Target, a bacterial universal stress protein: MFKHLLVATDGSALSESAAQMAVGLAKENNATVTGIYMVRPFHMTIYSAEMVGYTEDEFLASDRARAEEYLTTVRNIAAHAGVECDTVAASGSHPYEAILDTAKERNCDLIVMASHGHGGIRGLLIGSETQKVLTHSHLPVLVVRPPV

Starting design, a 93-residue minibinder: HIYENFKEAFEKAGFTQVGDVEYEKDGDDEIYKFEREKEDKNGIEYEVFGILRLYKDDDGEDRMNILFEVSSSDEEALFRLAKFLLHLYEQNR

In silico complex, binder last:
Amino acid sequence: MFKHLLVATDGSALSESAAQMAVGLAKENNATVTGIYMVRPFHMTIYSAEMVGYTEDEFLASDRARAEEYLTTVRNIAAHAGVECDTVAASGSHPYEAILDTAKERNCDLIVMASHGHGGIRGLLIGSETQKVLTHSHLPVLVVRPPV
Amino acid sequence: HIYENFKEAFEKAGFTQVGDVEYEKDGDDEIYKFEREKEDKNGIEYEVFGILRLYKDDDGEDRMNILFEVSSSDEEALFRLAKFLLHLYEQNR
């Protein structure tokens, strides 16, 4: 039985469904959940800040606010189900590394995530981040996709 | 052999292997892909895509990793499907 589930959120409705799934599984197994949000590197978003007139400090504050909002949603889902939940805002060059490092640090035994990938996004994720999770993970991975 | 147990359990559960085995990391890793499509009595479609990776760990021991992609238009059915797949994994790992 799974004892500690890691769930990734990006603030989307689909990732919220993945969180509902993870919390529901955890409730049935008397397990705990760790929610992870991936903070985007400032280097990748600097063009957007310049185009809209944001300073670096304003962008970082906005990103921290998004992280807290999305992770609070995960915590609220868990609280309503009576499931113990912790949250992590992680940064790094690659999302798969942060996911795997956190799962190892928190002794997770299942990874739950969303994929928006029907119709094209799936192909990109399978060819890059999803394949990297599979290649480097020792844990089973459950991916929730939208219905066709 | 761990893979043989998983393969038999997958086939018993109605999965079909998709394509031939693929090789990665210079032939060290084997990738098997499986799918299952099902329409229940009410016309609710369920899709599962499984990726099973056989690899050797740093100590040279055979290991397995699995990824399930699940989708359904019915959230309760999706949850039951996820429970079934994880139970199948635990019983055969």

The site centres on the target strand running from Val141 to Val144, which pairs backbone to backbone with the binder's fourth strand. On one side, the binder's second helix covers a largely hydrophobic patch that includes target Phe2, Met21 and Leu25. On the other, its third strand reaches target Leu134 and Thr135. All structures and binding changes described here are computational predictions, not observations.

## Variant 1

Introducing p.Val70Ala + p.Phe79Leu into the binder lowers its predicted affinity. Ala70 keeps the strand's backbone hydrogen bonds but loses valine's packing against target Leu142 and Val144. On the helix, Leu79 still meets target Gly24 and Leu25 but no longer reaches Met21 or Glu28. New salt bridges to target Arg122 apparently cannot make up for the reduced hydrophobic cover.

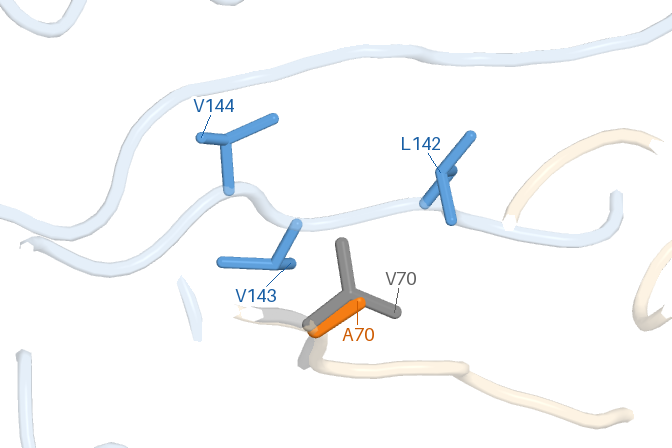
The p.Val70Ala edit beside target Leu142, Val143 and Val144, with the old side chain gray, the new one orange and target residues blue. These views use one predicted model apiece and draw its polar contacts as dashes; some don't hold up in repeat predictions, and the text doesn't count them.

## Variant 2

With p.Arg53Leu + p.Phe68Val + p.Lys83Arg, modelled binding gets much worse. The binder shifts, and position 53 moves from target Thr135 to Leu124 and Leu134. Arg83 preserves the salt bridge to target Glu28, but Val68 loses the backbone hydrogen bonds to target Val141 and Val143. Disturbed strand pairing is a likely cause, though no single edit can be blamed.

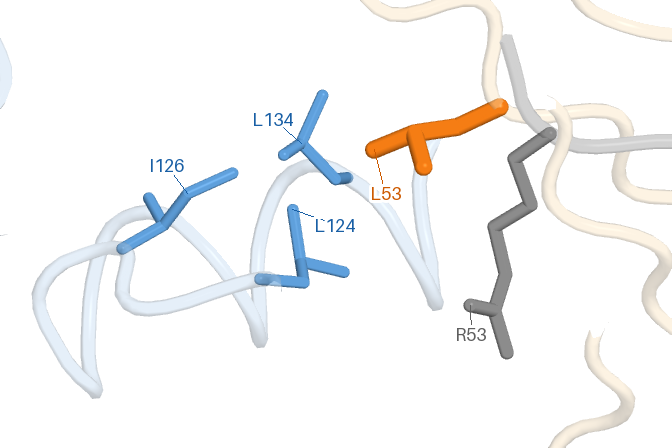
The p.Arg53Leu edit near target Leu124, Ile126 and Leu134, with the old binder laid onto the new pose.

## Variant 3

When p.Glu39Thr + p.Arg53Thr + p.Ser72Ala is applied, binding should strengthen. The edited positions behave much as before: Thr39 has no stable contact, Thr53 rests against target Thr135, and Ala72 grazes target Pro147. Elsewhere, binder Phe49 gains packing against target Ile121. Threonine suits β-strands and may steady the sheet, but the contacts do not clearly explain the gain. All three edits carry forward into the best design so far.

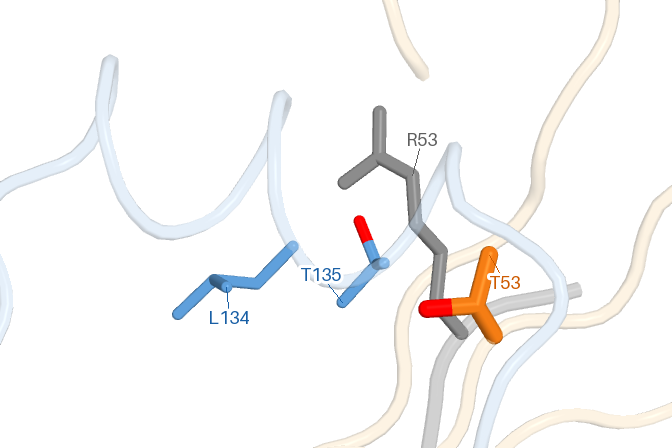
The p.Arg53Thr edit beside target Leu134 and Thr135.

## Variant 4

Introducing p.Asp29Ser + p.Tyr89Arg sharply lowers predicted affinity. The variant cannot be placed reliably, so only the old contacts offer clues. Binder Asp29 hydrogen-bonds to target His136, and Tyr89 lies against target Phe2 and Pro140. Serine may fall short of the histidine, while charged arginine probably replaces an aromatic ring poorly on that nonpolar surface.

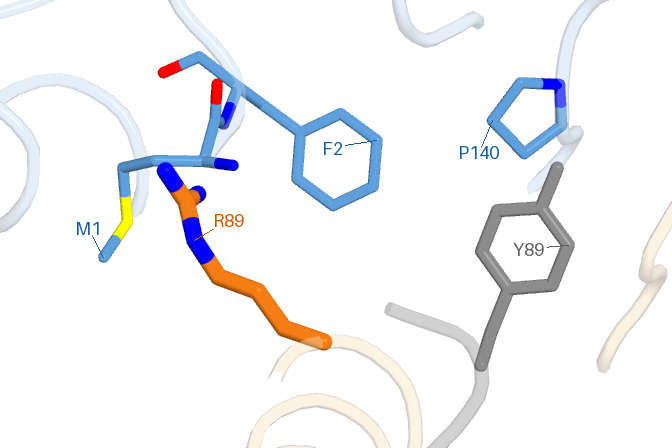
The p.Tyr89Arg edit, overlaid on the earlier pose, near target Met1, Phe2 and Pro140.

## Variant 5

For p.Ile66Arg + p.Glu90Val, computed binding gets far worse. Binder Ile66 sits against target Pro140 and pairs with the backbone of Val141, whereas arginine merely brushes Val141. Val90 still touches target Phe2 but cannot make glutamate's hydrogen bond to the Met1 backbone. The salt bridge from binder Glu69 to target Arg145 also disappears. A long, charged side chain at 66 plausibly loosens the paired strands.

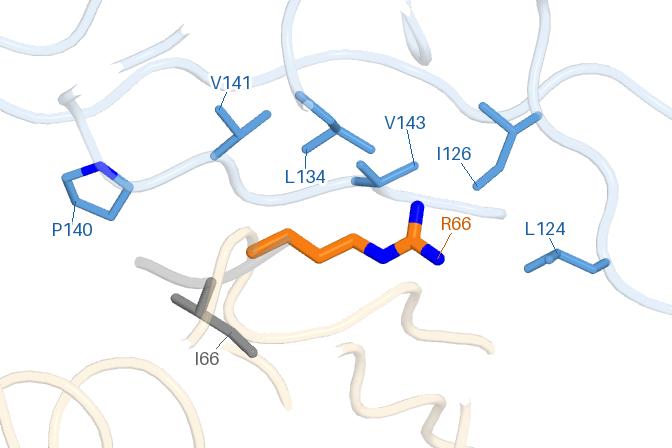
The p.Ile66Arg edit with target residues including Leu134, Pro140 and Val141.

## Variant 6

With p.Phe49Tyr + p.Glu75Ser applied, binding should stay about the same. Tyr49 only skims target Ile121, where phenylalanine packs closely, and Ser75 gives up a hydrogen bond to target Ser17. New contacts may compensate: binder Glu69 bonds to target Ser115, and binder Leu78 meets target Pro146. The variant is not kept.

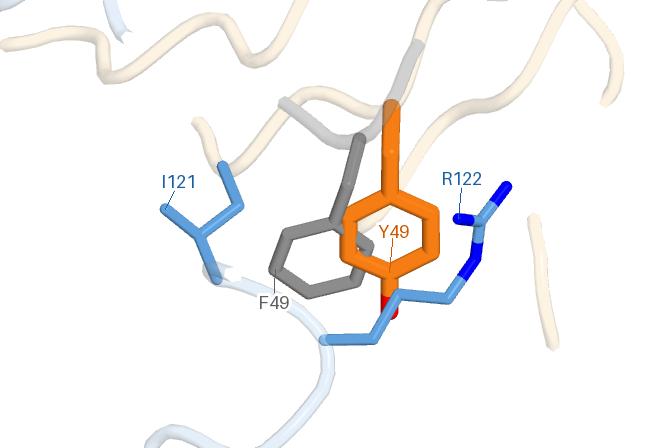
The p.Phe49Tyr edit beside target Ile121 and Arg122.

## Variant 7

Introducing p.Ile66Leu + p.Ala72Val greatly reduces expected affinity, and no dependable complex emerges. Leucine branches differently from isoleucine and may fit less well against target Pro140. Valine adds bulk where alanine just touches target Pro147. Either could upset an end of the paired strand, but the old contacts hardly explain so large a loss.

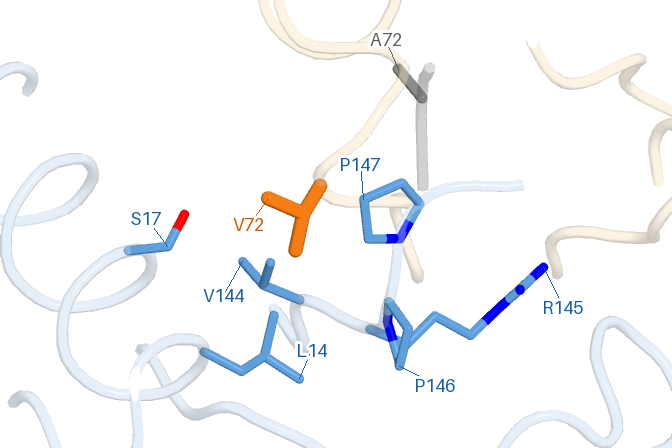
The p.Ala72Val edit, overlaid on the earlier pose, near target Ser17, Pro146 and Pro147.

## Variant 8

When it comes to p.Glu37Gln + p.Glu69Gly + p.Tyr89Glu, predicted binding gets much worse, leaving the binder's placement uncertain. Binder Glu37 has no lasting contact to lose, but Glu69 lies along target Val143 and forms a salt bridge with Arg145. Glycine removes that side chain and tends to destabilize strands. Glu89, meanwhile, would bring a charge to nonpolar target Phe2 and Pro140.

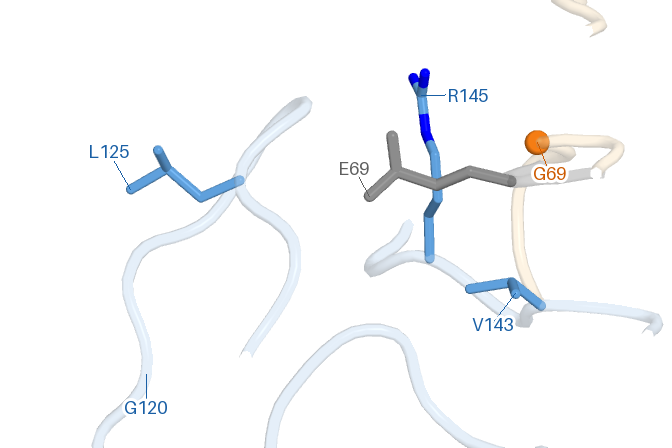
The p.Glu69Gly edit near target Leu125, Val143 and Arg145.

## Variant 9

When p.Phe49Tyr + p.Leu78Ala is applied, the binder should hold the target more tightly. Position 49 leaves target Ile121 for glancing contact with Gln131 and Arg145, and Ala78 retains little of leucine's contact with target Met21. The gains lie elsewhere: binder Ile51 meets target Thr135, and Ala72 forms a backbone hydrogen bond with target Val148.

Since Tyr49 also appears in the neutral variant 6, the smaller side chain at 78 may be what lets the strand pairing extend, although neither edit is tested alone. Both join the best design so far.

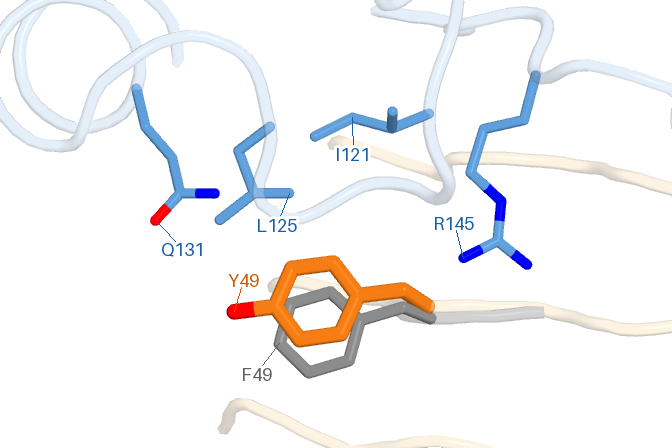
The p.Phe49Tyr edit among target Ile121, Leu125, Gln131 and Arg145.

## Variant 10

Introducing p.Ile66Lys + p.Val70Gln + p.Arg93Val cuts modelled affinity severely, with no trustworthy bound structure. Binder Arg93 is a loop residue without a regular partner, so suspicion falls on the strand. There, charged lysine and polar glutamine replace the hydrophobic side chains covering target Pro140 and Leu142.

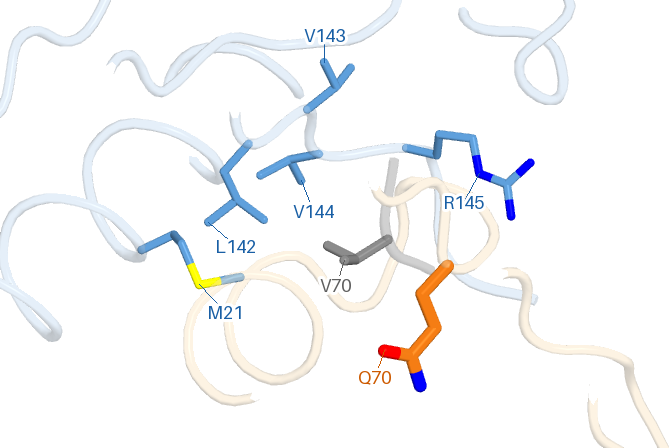
The p.Val70Gln edit, overlaid on the earlier pose, near target Met21, Leu142 and Val144.

## Variant 11

With p.Glu45Lys + p.Ile66Val, predicted binding stays roughly where it was. Binder position 45 only grazes target Val148 with either charge. Val66 keeps both the packing against target Pro140 and the backbone bond to Val141, suggesting that a smaller β-branched hydrophobic residue can do isoleucine's job. Neither edit is carried forward.

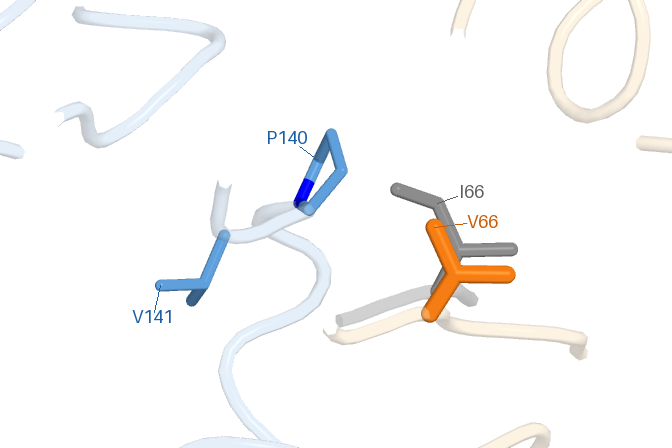
The p.Ile66Val edit beside target Pro140 and Val141.

## Variant 12

Once p.Asn65Gln + p.Ile66Val + p.Val70Ser is applied, binding should weaken drastically. No convincing complex results. Val66 is tolerated in variant 11, making the other edits likelier causes. Binder Asn65 hydrogen-bonds to the backbone of target Thr135 and Leu139, a geometry that longer glutamine may miss. Ser70 would offer little hydrophobic surface to target Leu142.

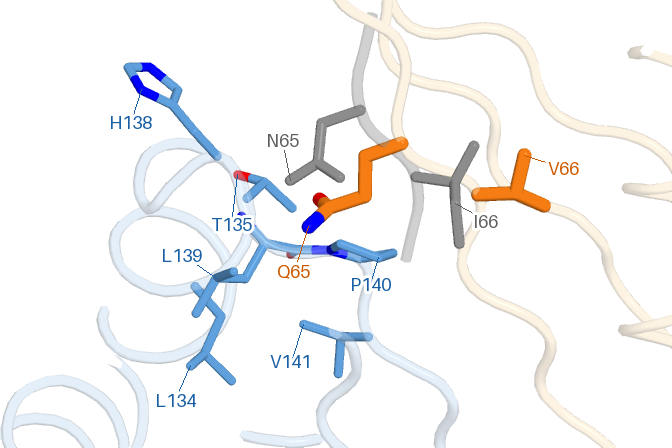
The p.Asn65Gln + p.Ile66Val edits, overlaid on the earlier pose, near target Thr135, His138, Leu139 and Pro140.

## Variant 13

Introducing p.Lys33Asn + p.Phe79Ser lowers computed affinity. Binder position 33 loses only a faint touch on target Gln131. The Phe79 ring, however, spans target Met21, Gly24, Leu25 and Glu28, while serine scarcely reaches Met21. As in variant 1, the loss probably reflects uncovering this helix face, where glycine leaves room for a broad ring.

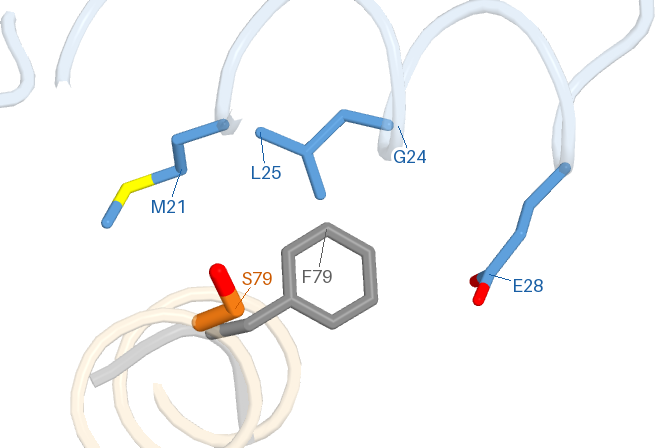
The p.Phe79Ser edit facing target Met21, Gly24, Leu25 and Glu28.

## Variant 14

For p.Ile51Phe + p.Phe68Asp + p.Tyr89Trp, modelled binding gets far worse, and the bound arrangement is unresolved. Phe51 may crowd target Gln131 and Thr135, where isoleucine fits. Aspartate, a poor strand former, may disrupt position 68's pairing with target Val141 and Val143. The effect of the larger ring at 89 cannot be separated from these.

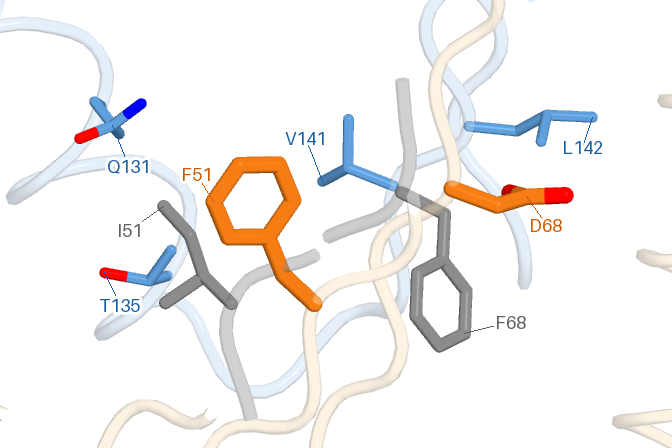
The p.Ile51Phe + p.Phe68Asp edits, overlaid on the earlier pose, near target Gln131, Thr135, Val141 and Leu142.

## Variant 15

When p.Phe68Glu + p.Leu86Ile + p.Tyr89Trp is applied, binding should weaken. Glu68 maintains the backbone pairing, and Trp89 still covers target Phe2 and Pro140. Ile86 keeps target Phe2 and Leu25 but loses Leu110, while binder Ala82 parts from target Leu142. A less snugly seated helix may account for the decline, though the new charge at 68 could contribute.

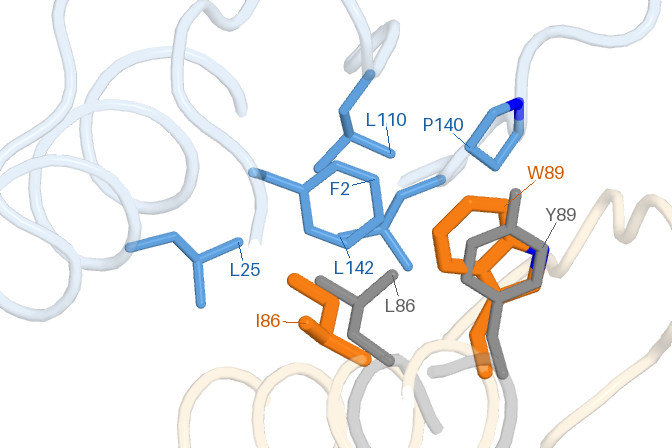
The p.Leu86Ile + p.Tyr89Trp edits near target Phe2, Leu25, Leu110 and Pro140.

## Variant 16

Introducing p.Phe68Leu + p.Ser71Ile + p.Phe79Val steeply lowers predicted affinity, and the binder has no reliable placement. Isoleucine lacks the hydroxyl with which Ser71 bonds to the backbone of target Pro146 and Val148. Val79 is probably too small to span the target helix, and Leu68 alters the middle of the paired strand.

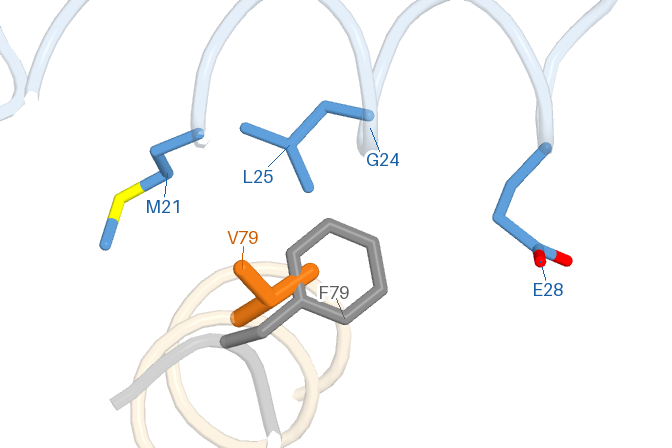
The p.Phe79Val edit, overlaid on the earlier pose, facing target Met21, Gly24, Leu25 and Glu28.

## What the predictions favor

The best design overall is variant 9: HIYENFKEAFEKAGFTQVGDVEYEKDGDDEIYKFEREKTDKNGIEYEVYGILTLYKDDDGEDRMNILFEVSASDEEAAFRLAKFLLHLYEQNR

It carries p.Glu39Thr + p.Phe49Tyr + p.Arg53Thr + p.Ser72Ala + p.Leu78Ala and is predicted to bind far better than the starting design.

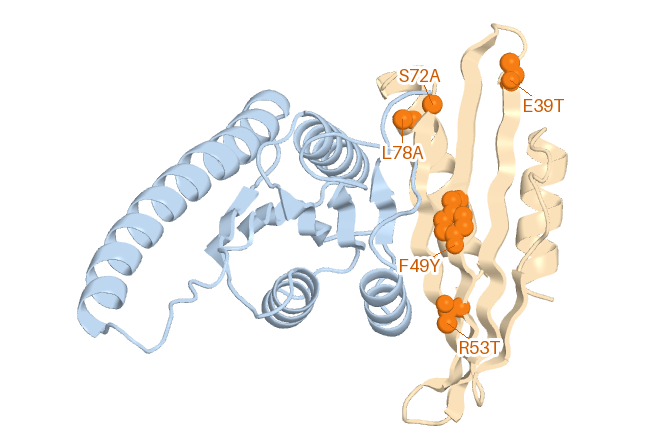
The final complex, with the target pale blue, the binder pale orange and side chains that differ from the start as orange spheres.

The predictions favor a binder strand whose backbone, at positions 66, 68, 70 and 72, pairs with the target from Val141 to Val148. Its preferred side chains are β-branched and hydrophobic at 66 and 70, against target Pro140 and Leu142, with Asn65 and Ser71 hydrogen-bonding to the target backbone. Leu67, Phe68 and Glu69 are retained between them. On the binder helix, the favored set is a broad ring at 79, leucine at 86, an aromatic at 89 and a positive charge at 83 facing target Glu28.

The predicted gains come from edits around this core. Variants that shrink Val70 or Phe79, put a charge at 66 or 89, or replace Phe68 all fare worse, so such edits are best avoided. Because every variant combines edits, each of these preferences remains an inference.